Engineer: The target is the arginine repressor from Actinomycetes, possibly just one domain: MTPTPMPQTPNARREAIRDILASEQIGSQKELRERLADKGIEVTQATLSRDLVDMRATKVRTAEGSRVYSVPDIDGALTHEGEGGRLRLQKWCQALLVTSILVDHQLVLRTTVGGANLLGSAIDAVRLEEIAGTIAGDDTILVICRSAADARATQKYLMELAEPGQMPDLD

The starting minibinder is: SRRAERRARRELRRLLEHPAAFIPRLMRLKRAALAGGPRVKRAFLRAVRRLIRVSRGDRVVQRHFQWVEASFLAAQ

Modelled complex:
């Protein structure tokens, strides 16, 4: 079955571009278009070129010498998915996560007041294979996992991250 | 303005460093603005929109502020 193209806002498309450039070494617009297409985002080369200009993308050299697209960090406080996302997830679990309850392949997480949206987004951004996605209210997150075993593993992982001193500060 | 943008960047750092204190305070300000008149509502929206702009490039943080804006608009 061929996926139906998703309607795109410029913001949604630009966020996807930022995500791809943060996690992959992309050296051409053709390659970037292919990665966007893998996410269900269809874009013309002209639109993509305009997006990259608007985002002030540049090419930088990697340690291996290849040239890859990079978008500038506006204030130096930004994190990417991957490594930065896992460190942030630990800190935010410690700050925001209160309890968890297993229900079959699902977790019901409780957070401090107003914390559910931020924590749910941080969980999604780590892209754990066990998790299909999250839905956040004000102080409650529903985590949908792929199986009951995945839900148990995810609960263990998140609750261990929330324990003080579970991982060393990486300075 | 440059002052308002500097203030917004300071608030962004507060979220990053102390989310457990920052988030409830922001939710209280949102509730207060919802109860306020149009001038207070506009001021709140302008402040949140600055936070959205200064958090560009940090997907998780920017989405949090976008959610704050959307939930404020929906509650009106």
């Amino acid at each position: 079955m061929t996926p139906t193209p998703m309607p795109q806002t410029p913001n949604a498309r630009r966020e996807a571009i930022r995500d791809i450039l943060a996690s992959e070494q992309i050296g051409s617009q053709k390659e970037l278009r292919e990665r966007l297409a893998d996410k269900g985002i269809e874009v013309t080369q002209a639109t993509l070129s305009r997006d990259l200009v608007d985002m002030r993308a540049t090419k930088v050299r990697t340690a291996e010498g290849s040239r890859v697209y990079s978008v500038p960090d506006i204030d130096g406080a930004l994190t990417h998915e991957g490594e930065g996302g896992r460190l942030r997830l630990q800190k935010w679990c410690q700050a925001l996560l209160v309890t968890s309850i297993l229900v079959d392949h699902q977790l019901v997480l409780r957070t401090t007041v107003g914390g559910a949206n931020l924590l749910g987004s941080a969980i999604d951004a780590v892209r754990l294979e066990e998790i299909a996605g999250t839905i956040a209210g004000d102080d409650t997150i529903l985590v949908i996992c792929r199986s009951a075993a995945d839900a148990r593993a995810t609960q263990k992982y998140l609750m261990e991250l929330a324990e003080p001193g579970q991982m060393p500060d990486l300075d | 303005s440059r002052r308002a943008e500097r203030r917004a960047r300071r608030e962004l750092r507060r979220l990053l460093e102390h989310p457990a204190a920052f988030i409830p305070r922001l939710m209280r300000l949102k509730r207060a603005a919802l109860a306020g008149g149009p001038r207070v509502k506009r001021a709140f929206l302008r402040a949140v929109r600055r936070l959205i702009r200064v958090s560009r490039g940090d997907r998780v943080v920017q989405r949090h502020f976008q959610w704050v804006e959307a939930s404020f608009l929906a509650a009106q």

Analyst: Every structure and binding outcome here is computed, and none is measured in an assay.

Engineer: Binder Leu12 in helix 1 and Gln62 in helix 4 have no steady target contact. Which way does predicted affinity move with L12R and Q62H?

Analyst: Sharply downward, with no reliable binding pose, so the starting design remains the incumbent. Contacts don't explain this, though arginine might disturb the binder's own packing.

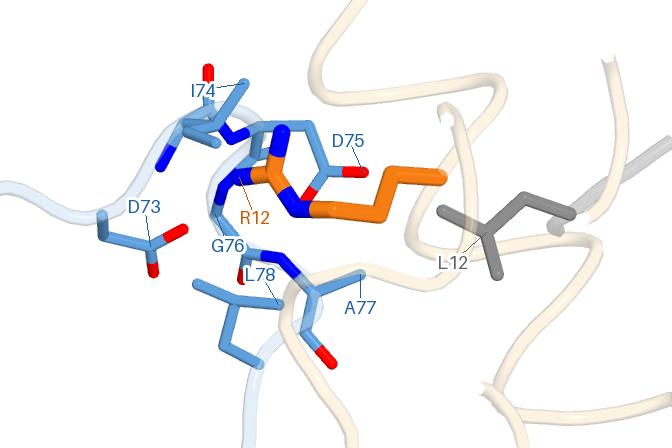
L12R overlaid on the earlier pose near target Asp73 to Leu78, with the old side chain gray, the new one orange and target residues blue. In every panel, a dashed line is a polar contact in that particular model; some don't hold up in repeat predictions, and the text doesn't count them.

Engineer: Binder Leu16 grazes target Arg88 and Trp92, while Val60 rests against target Trp92, Ser121 and Ala122. Characterise the predicted outcome of L16G with V60F.

Analyst: Severely impaired binding, so both are dropped. No dependable pose emerges. Glycine may weaken helix 1, or phenylalanine may crowd valine's niche.

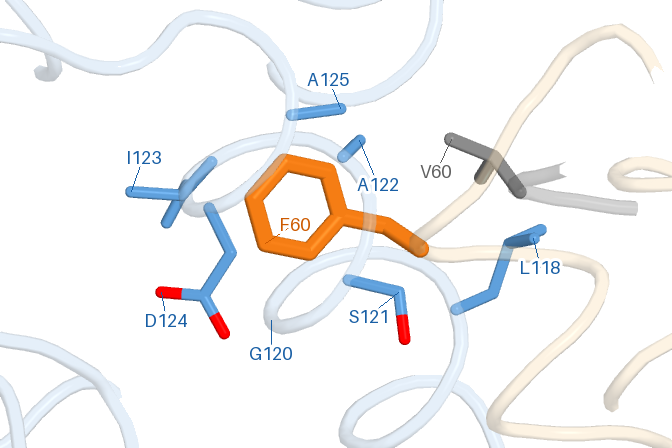
V60F overlaid on the earlier pose near target Leu118, Ser121, Ala122 and Ala125.

Engineer: Binder Arg59 lies near the similarly charged target Arg127, and Trp67 leans on target Asn117. Does R59P with W67A gain or lose predicted affinity?

Analyst: It loses heavily, and the incumbent stays. The pose becomes uncertain. Any relief of repulsion is probably outweighed by proline straining helix 4 or by losing tryptophan's broad surface.

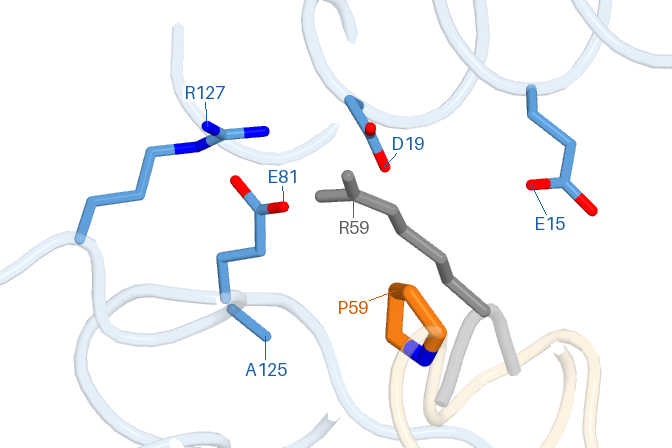
R59P overlaid on the earlier pose near target Ala125 and Arg127.

Engineer: Binder Leu16 skims target Arg88 and Trp92, and Ala20 in helix 2 meets target Ala95. Is the target predicted to be bound less tightly after L16I and A20P?

Analyst: Yes, far less tightly, and neither is kept. The model finds no convincing placement. Proline could distort helix 2, and beta-branched isoleucine suits helices less than leucine.

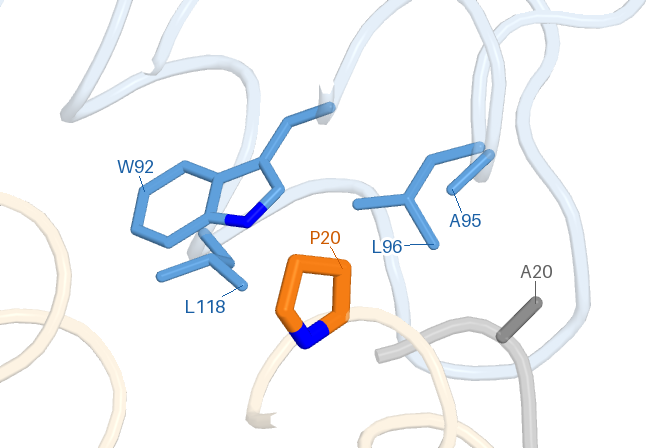
A20P overlaid on the earlier pose near target Trp92, Ala95 and Leu96.

Engineer: Binder Leu15 brushes target Leu118, and Pro24 brushes target Val113. What do L15T and P24Q do to the modelled interaction?

Analyst: Nothing notable, so the incumbent holds. Thr15 has no steady contact, and Gln24 grazes target Thr112 and Val113. Binder Pro19 picks up target Ala95 and Leu96, Ala20 leaves Ala95, and binder Leu16 gains a backbone hydrogen bond to target Trp92. Both mutated sites seem peripheral.

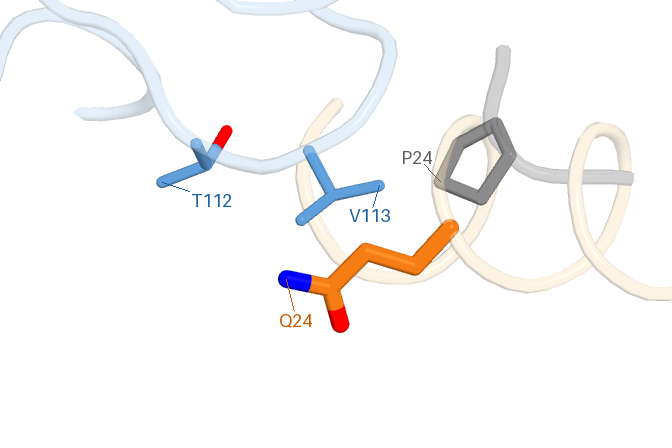
P24Q beside target Thr112 and Val113.

Engineer: Binder Leu12 has no steady partner, while loop residue Asp58 touches target Leu78 and forms a salt bridge with target Arg88. Where do L12R and D58A take predicted affinity?

Analyst: Far downward, and both are discarded. No pose is trustworthy. Alanine cannot form the salt bridge, but L12R also featured in an earlier loss, so the cause is ambiguous.

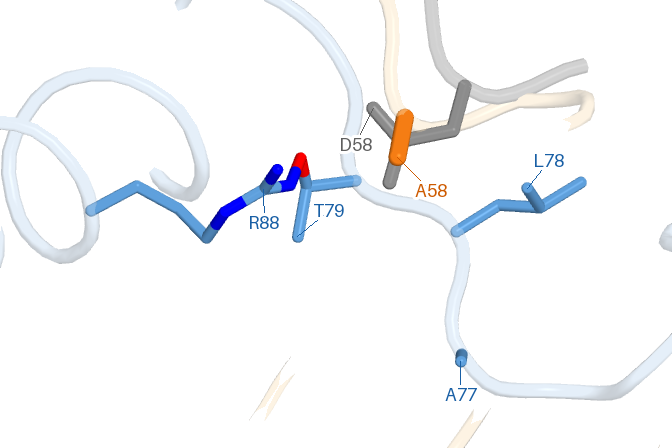
D58A overlaid on the earlier pose near target Leu78 and Arg88.

Engineer: Binder Leu15 lightly touches target Leu118, as Leu16 does target Arg88 and Trp92. Characterise the computed outcome of L15N with L16Y.

Analyst: Badly impaired binding, leaving the incumbent in place. The pose is unresolved. Every design replacing Leu16 has lost ground, suggesting that leucine fits particularly well, although each carried another mutation.

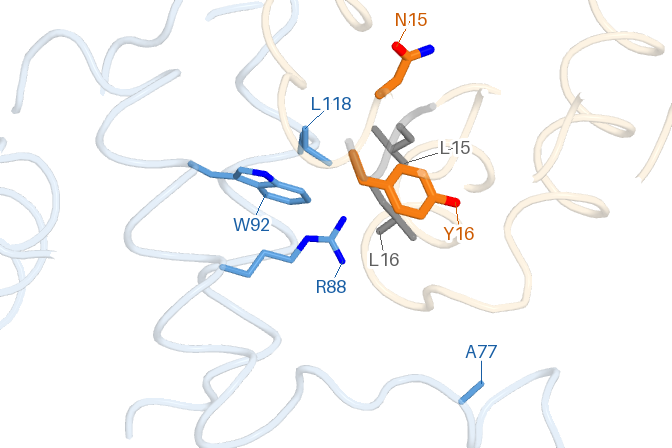
L15N and L16Y near target Arg88, Trp92 and Leu118.

Engineer: In helix 4, binder Val60 contacts target Trp92, Ser121 and Ala122, and His64 contacts target Leu118. Does V60I with H64F gain or lose predicted affinity?

Analyst: It gains, becoming the incumbent. Ile60 keeps target Trp92 and Ser121, leaves Ala122, and reaches His80 and Ala125. Phe64 stays against target Leu118. A slightly larger aliphatic group and a nonpolar ring plausibly suit this largely hydrophobic patch, though their contributions can't be separated here.

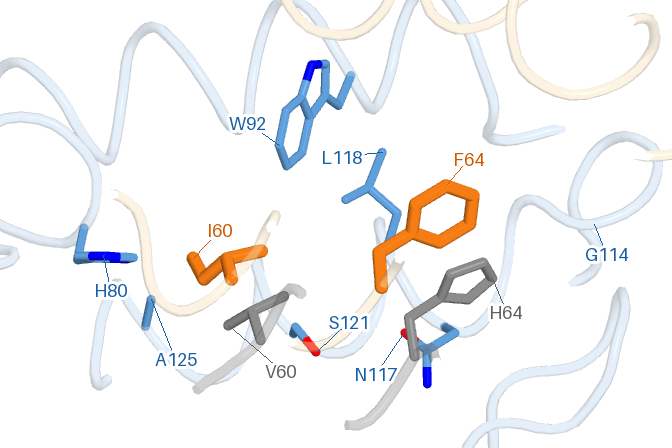
V60I and H64F among target His80, Trp92, Leu118, Ser121 and Ala125.

Engineer: Binder Asp58 pairs with target Arg88, and Trp67 covers target Asn117. Is modelled binding less tight after D58Q and W67Q?

Analyst: Yes, less tight, so neither is retained. Gln58 only grazes target Asp75, and Gln67 hardly reaches Asn117. The binder shifts, with Ile60 trading target Trp92 and Ala125 for Ile74 and Leu118. Losing the charge pair, the large ring or both probably unsettles it.

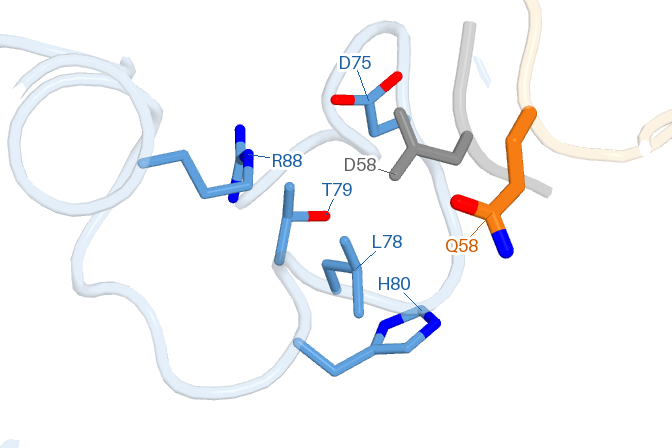
D58Q near target Asp75, Leu78 and Arg88.

Engineer: Binder Pro19 sits against target Trp92, and Ile60 against target His80, Trp92, Ser121 and Ala125. What do P19I and I60M do to the predicted interaction?

Analyst: They loosen it greatly and are rejected. No credible pose remains. Both stay nonpolar, so shape may matter around Trp92: proline is compact, and isoleucine is less flexible than methionine.

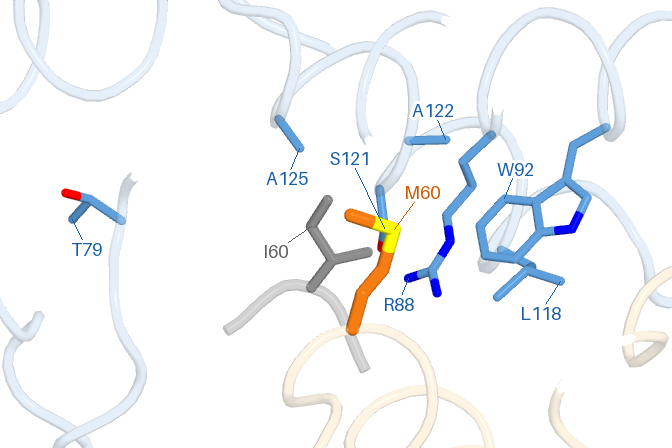
I60M near target Trp92, Leu118, Ser121 and Ala125.

Engineer: In the incumbent, neither binder Pro24 nor Ala47 in helix 3 steadily contacts the target. Which direction does predicted affinity take with P24R and A47S?

Analyst: Strongly upward, making this the incumbent. Arg24 just brushes target Val113, Ser47 has no steady partner, and binder Ala20 now meets target Thr112. These contacts hardly explain so large a gain. Removing proline might settle helix 2, but the earlier design containing P24Q showed no benefit.

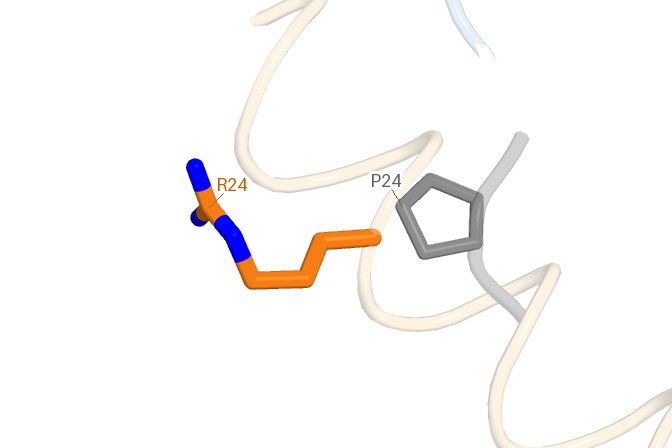
P24R, with no target residue close enough to be drawn.

Engineer: Binder Ile23 nestles against target Leu96 and Gly114, and Arg24 skims target Val113. Characterise the predicted outcome of I23Y with R24L.

Analyst: Greatly impaired binding, so the incumbent stands. The binder has no reliable placement. Tyrosine may be too bulky so near the target backbone at Gly114, though R24L could contribute.

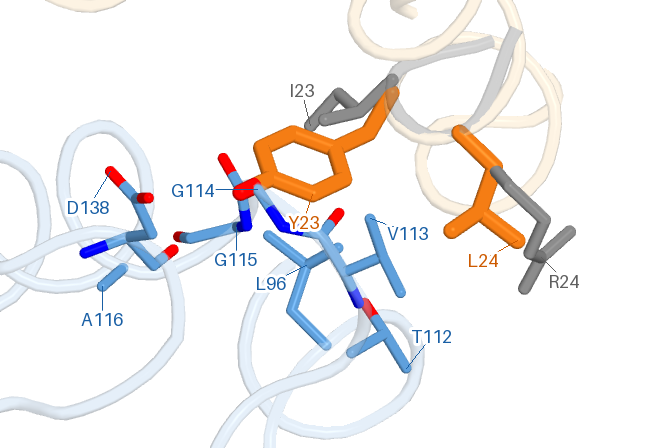
I23Y and R24L overlaid on the earlier pose near target Leu96, Val113 and Gly114.

Engineer: Binder Phe64 lies against target Leu118. Does F64A gain or lose predicted affinity?

Analyst: It loses a great deal and is dropped. The pose is no longer dependable. This lone mutation shows that position 64 matters, presumably because alanine is too small to cover Leu118.

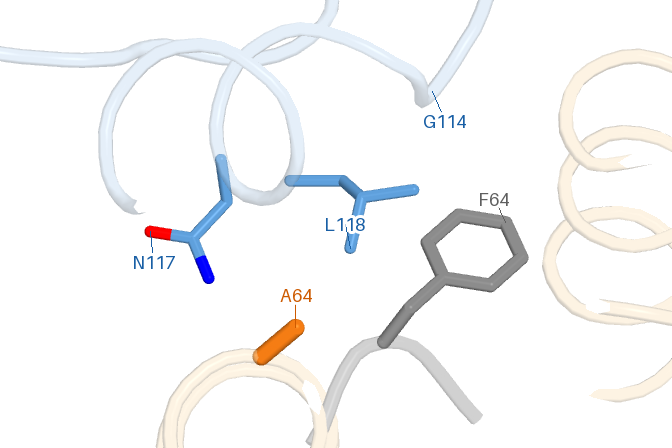
F64A near target Gly114, Asn117 and Leu118.

Engineer: Binder Phe22 in helix 2 has no steady target contact, whereas Phe64 meets target Leu118. Is predicted binding less tight after F22T and F64H?

Analyst: Yes, less tight, and the incumbent stays. His64 still touches Leu118, and Thr22 has no steady partner. Histidine probably supplies useful bulk but matches leucine less well than phenylalanine does. F22T may also carry a cost.

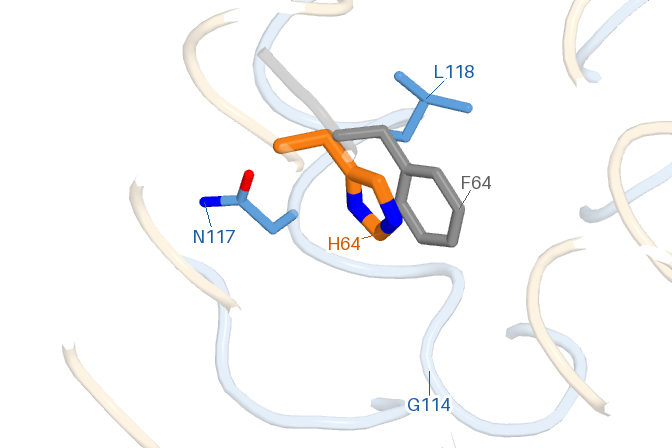
F64H near target Gly114, Asn117 and Leu118.

Engineer: Binder Pro19 now contacts target Trp92, Ala95 and Leu96, and Asp58 pairs with target Arg88. What do P19H and D58H do to the computed interaction?

Analyst: They loosen it severely, so neither is adopted. No convincing pose appears. Histidine may fit proline's nonpolar niche poorly, and it cannot supply aspartate's negative charge.

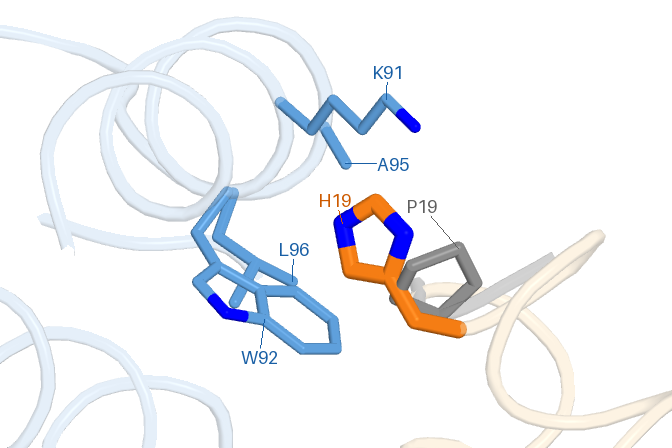
P19H overlaid on the earlier pose near target Trp92, Ala95 and Leu96.

Engineer: Binder Arg24 makes only glancing contact with target Val113. Which way does predicted affinity move with R24H?

Analyst: It stays about level, and the incumbent keeps Arg24. His24 sits more fully against Val113 without evident benefit, suggesting that arginine itself isn't essential here.

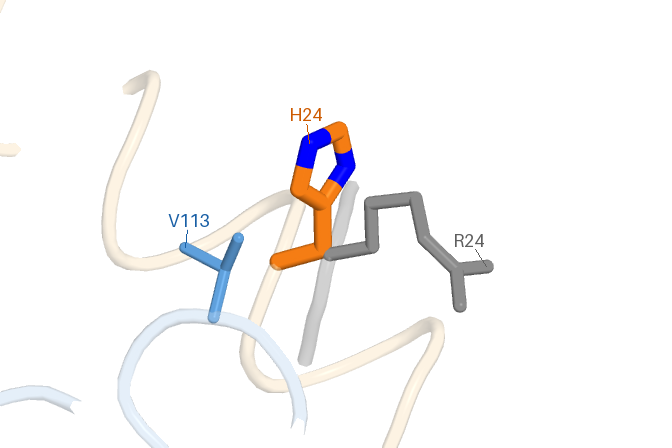
R24H beside target Val113.

Engineer: Binder Ser71 in helix 4 has no steady target contact. Characterise the predicted outcome of S71R.

Analyst: Improved binding, and this becomes the incumbent. Arg71 forms a salt bridge with target Asp138. As the only mutation it earns the credit, probably because its long, positive side chain reaches an acidic loop residue that serine cannot.

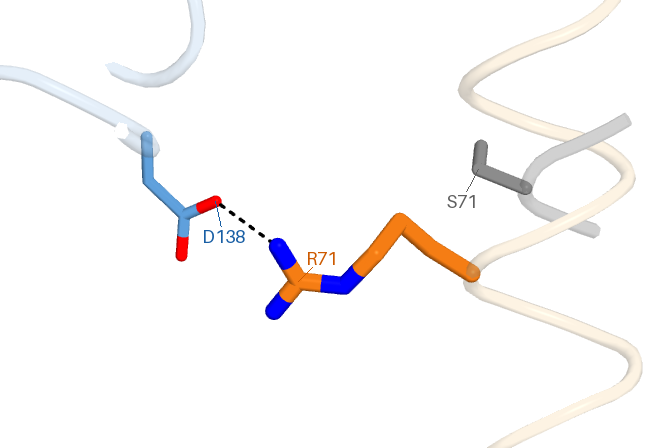
S71R beside target Asp138.

Engineer: Binder Trp67 rests on target Asn117, and Arg71 pairs with target Asp138. Does W67N with R71H gain or lose predicted affinity?

Analyst: It loses heavily, and both are discarded. Asn67 scarcely reaches Asn117, His71 has no steady contact, and binder Met27 leaves target Val113. The shorter side chains apparently give up both surface coverage and the salt bridge.

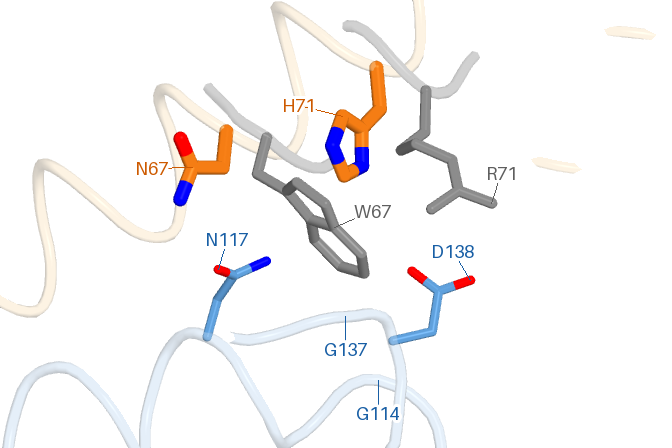
W67N and R71H near target Asn117 and Asp138.

Engineer: Which design is best overall?

Analyst: The one carrying P24R, A47S, V60I, H64F and S71R. It has a confidently modelled interface and is predicted to bind far better than the start: SRRAERRARRELRRLLEHPAAFIRRLMRLKRAALAGGPRVKRAFLRSVRRLIRVSRGDRIVQRFFQWVEARFLAAQ

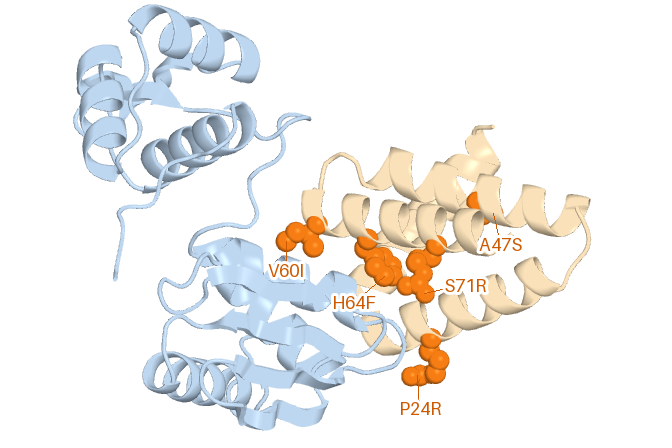
The final complex, with the target pale blue, the binder pale orange and side chains that differ from the start as orange spheres.

Engineer: What does this target want from a binder?

Analyst: The predictions favor a closely fitted nonpolar center. On binder helix 4, that means branched Ile60 and Val61 against target Trp92, aromatic Phe64 over target Asn117 and Leu118, and broad Trp67 on Asn117. On helix 2, compact Pro19 and Ala20 meet target Ala95 and Thr112, while Ile23 and Met27 meet target Gly114 and Val113.

They also favor complementary charges on either side: binder Asp58 for target Arg88, and binder Arg71 for target Asp138. Binder position 24 tolerates several polar side chains.

They disfavor shrinking position 64. Less certainly, since those mutations came in pairs, they disfavor replacing binder Leu12, Leu16, Pro19, Asp58 or Trp67, placing bulky rings at 23 or 60, and introducing proline at 20 or 59.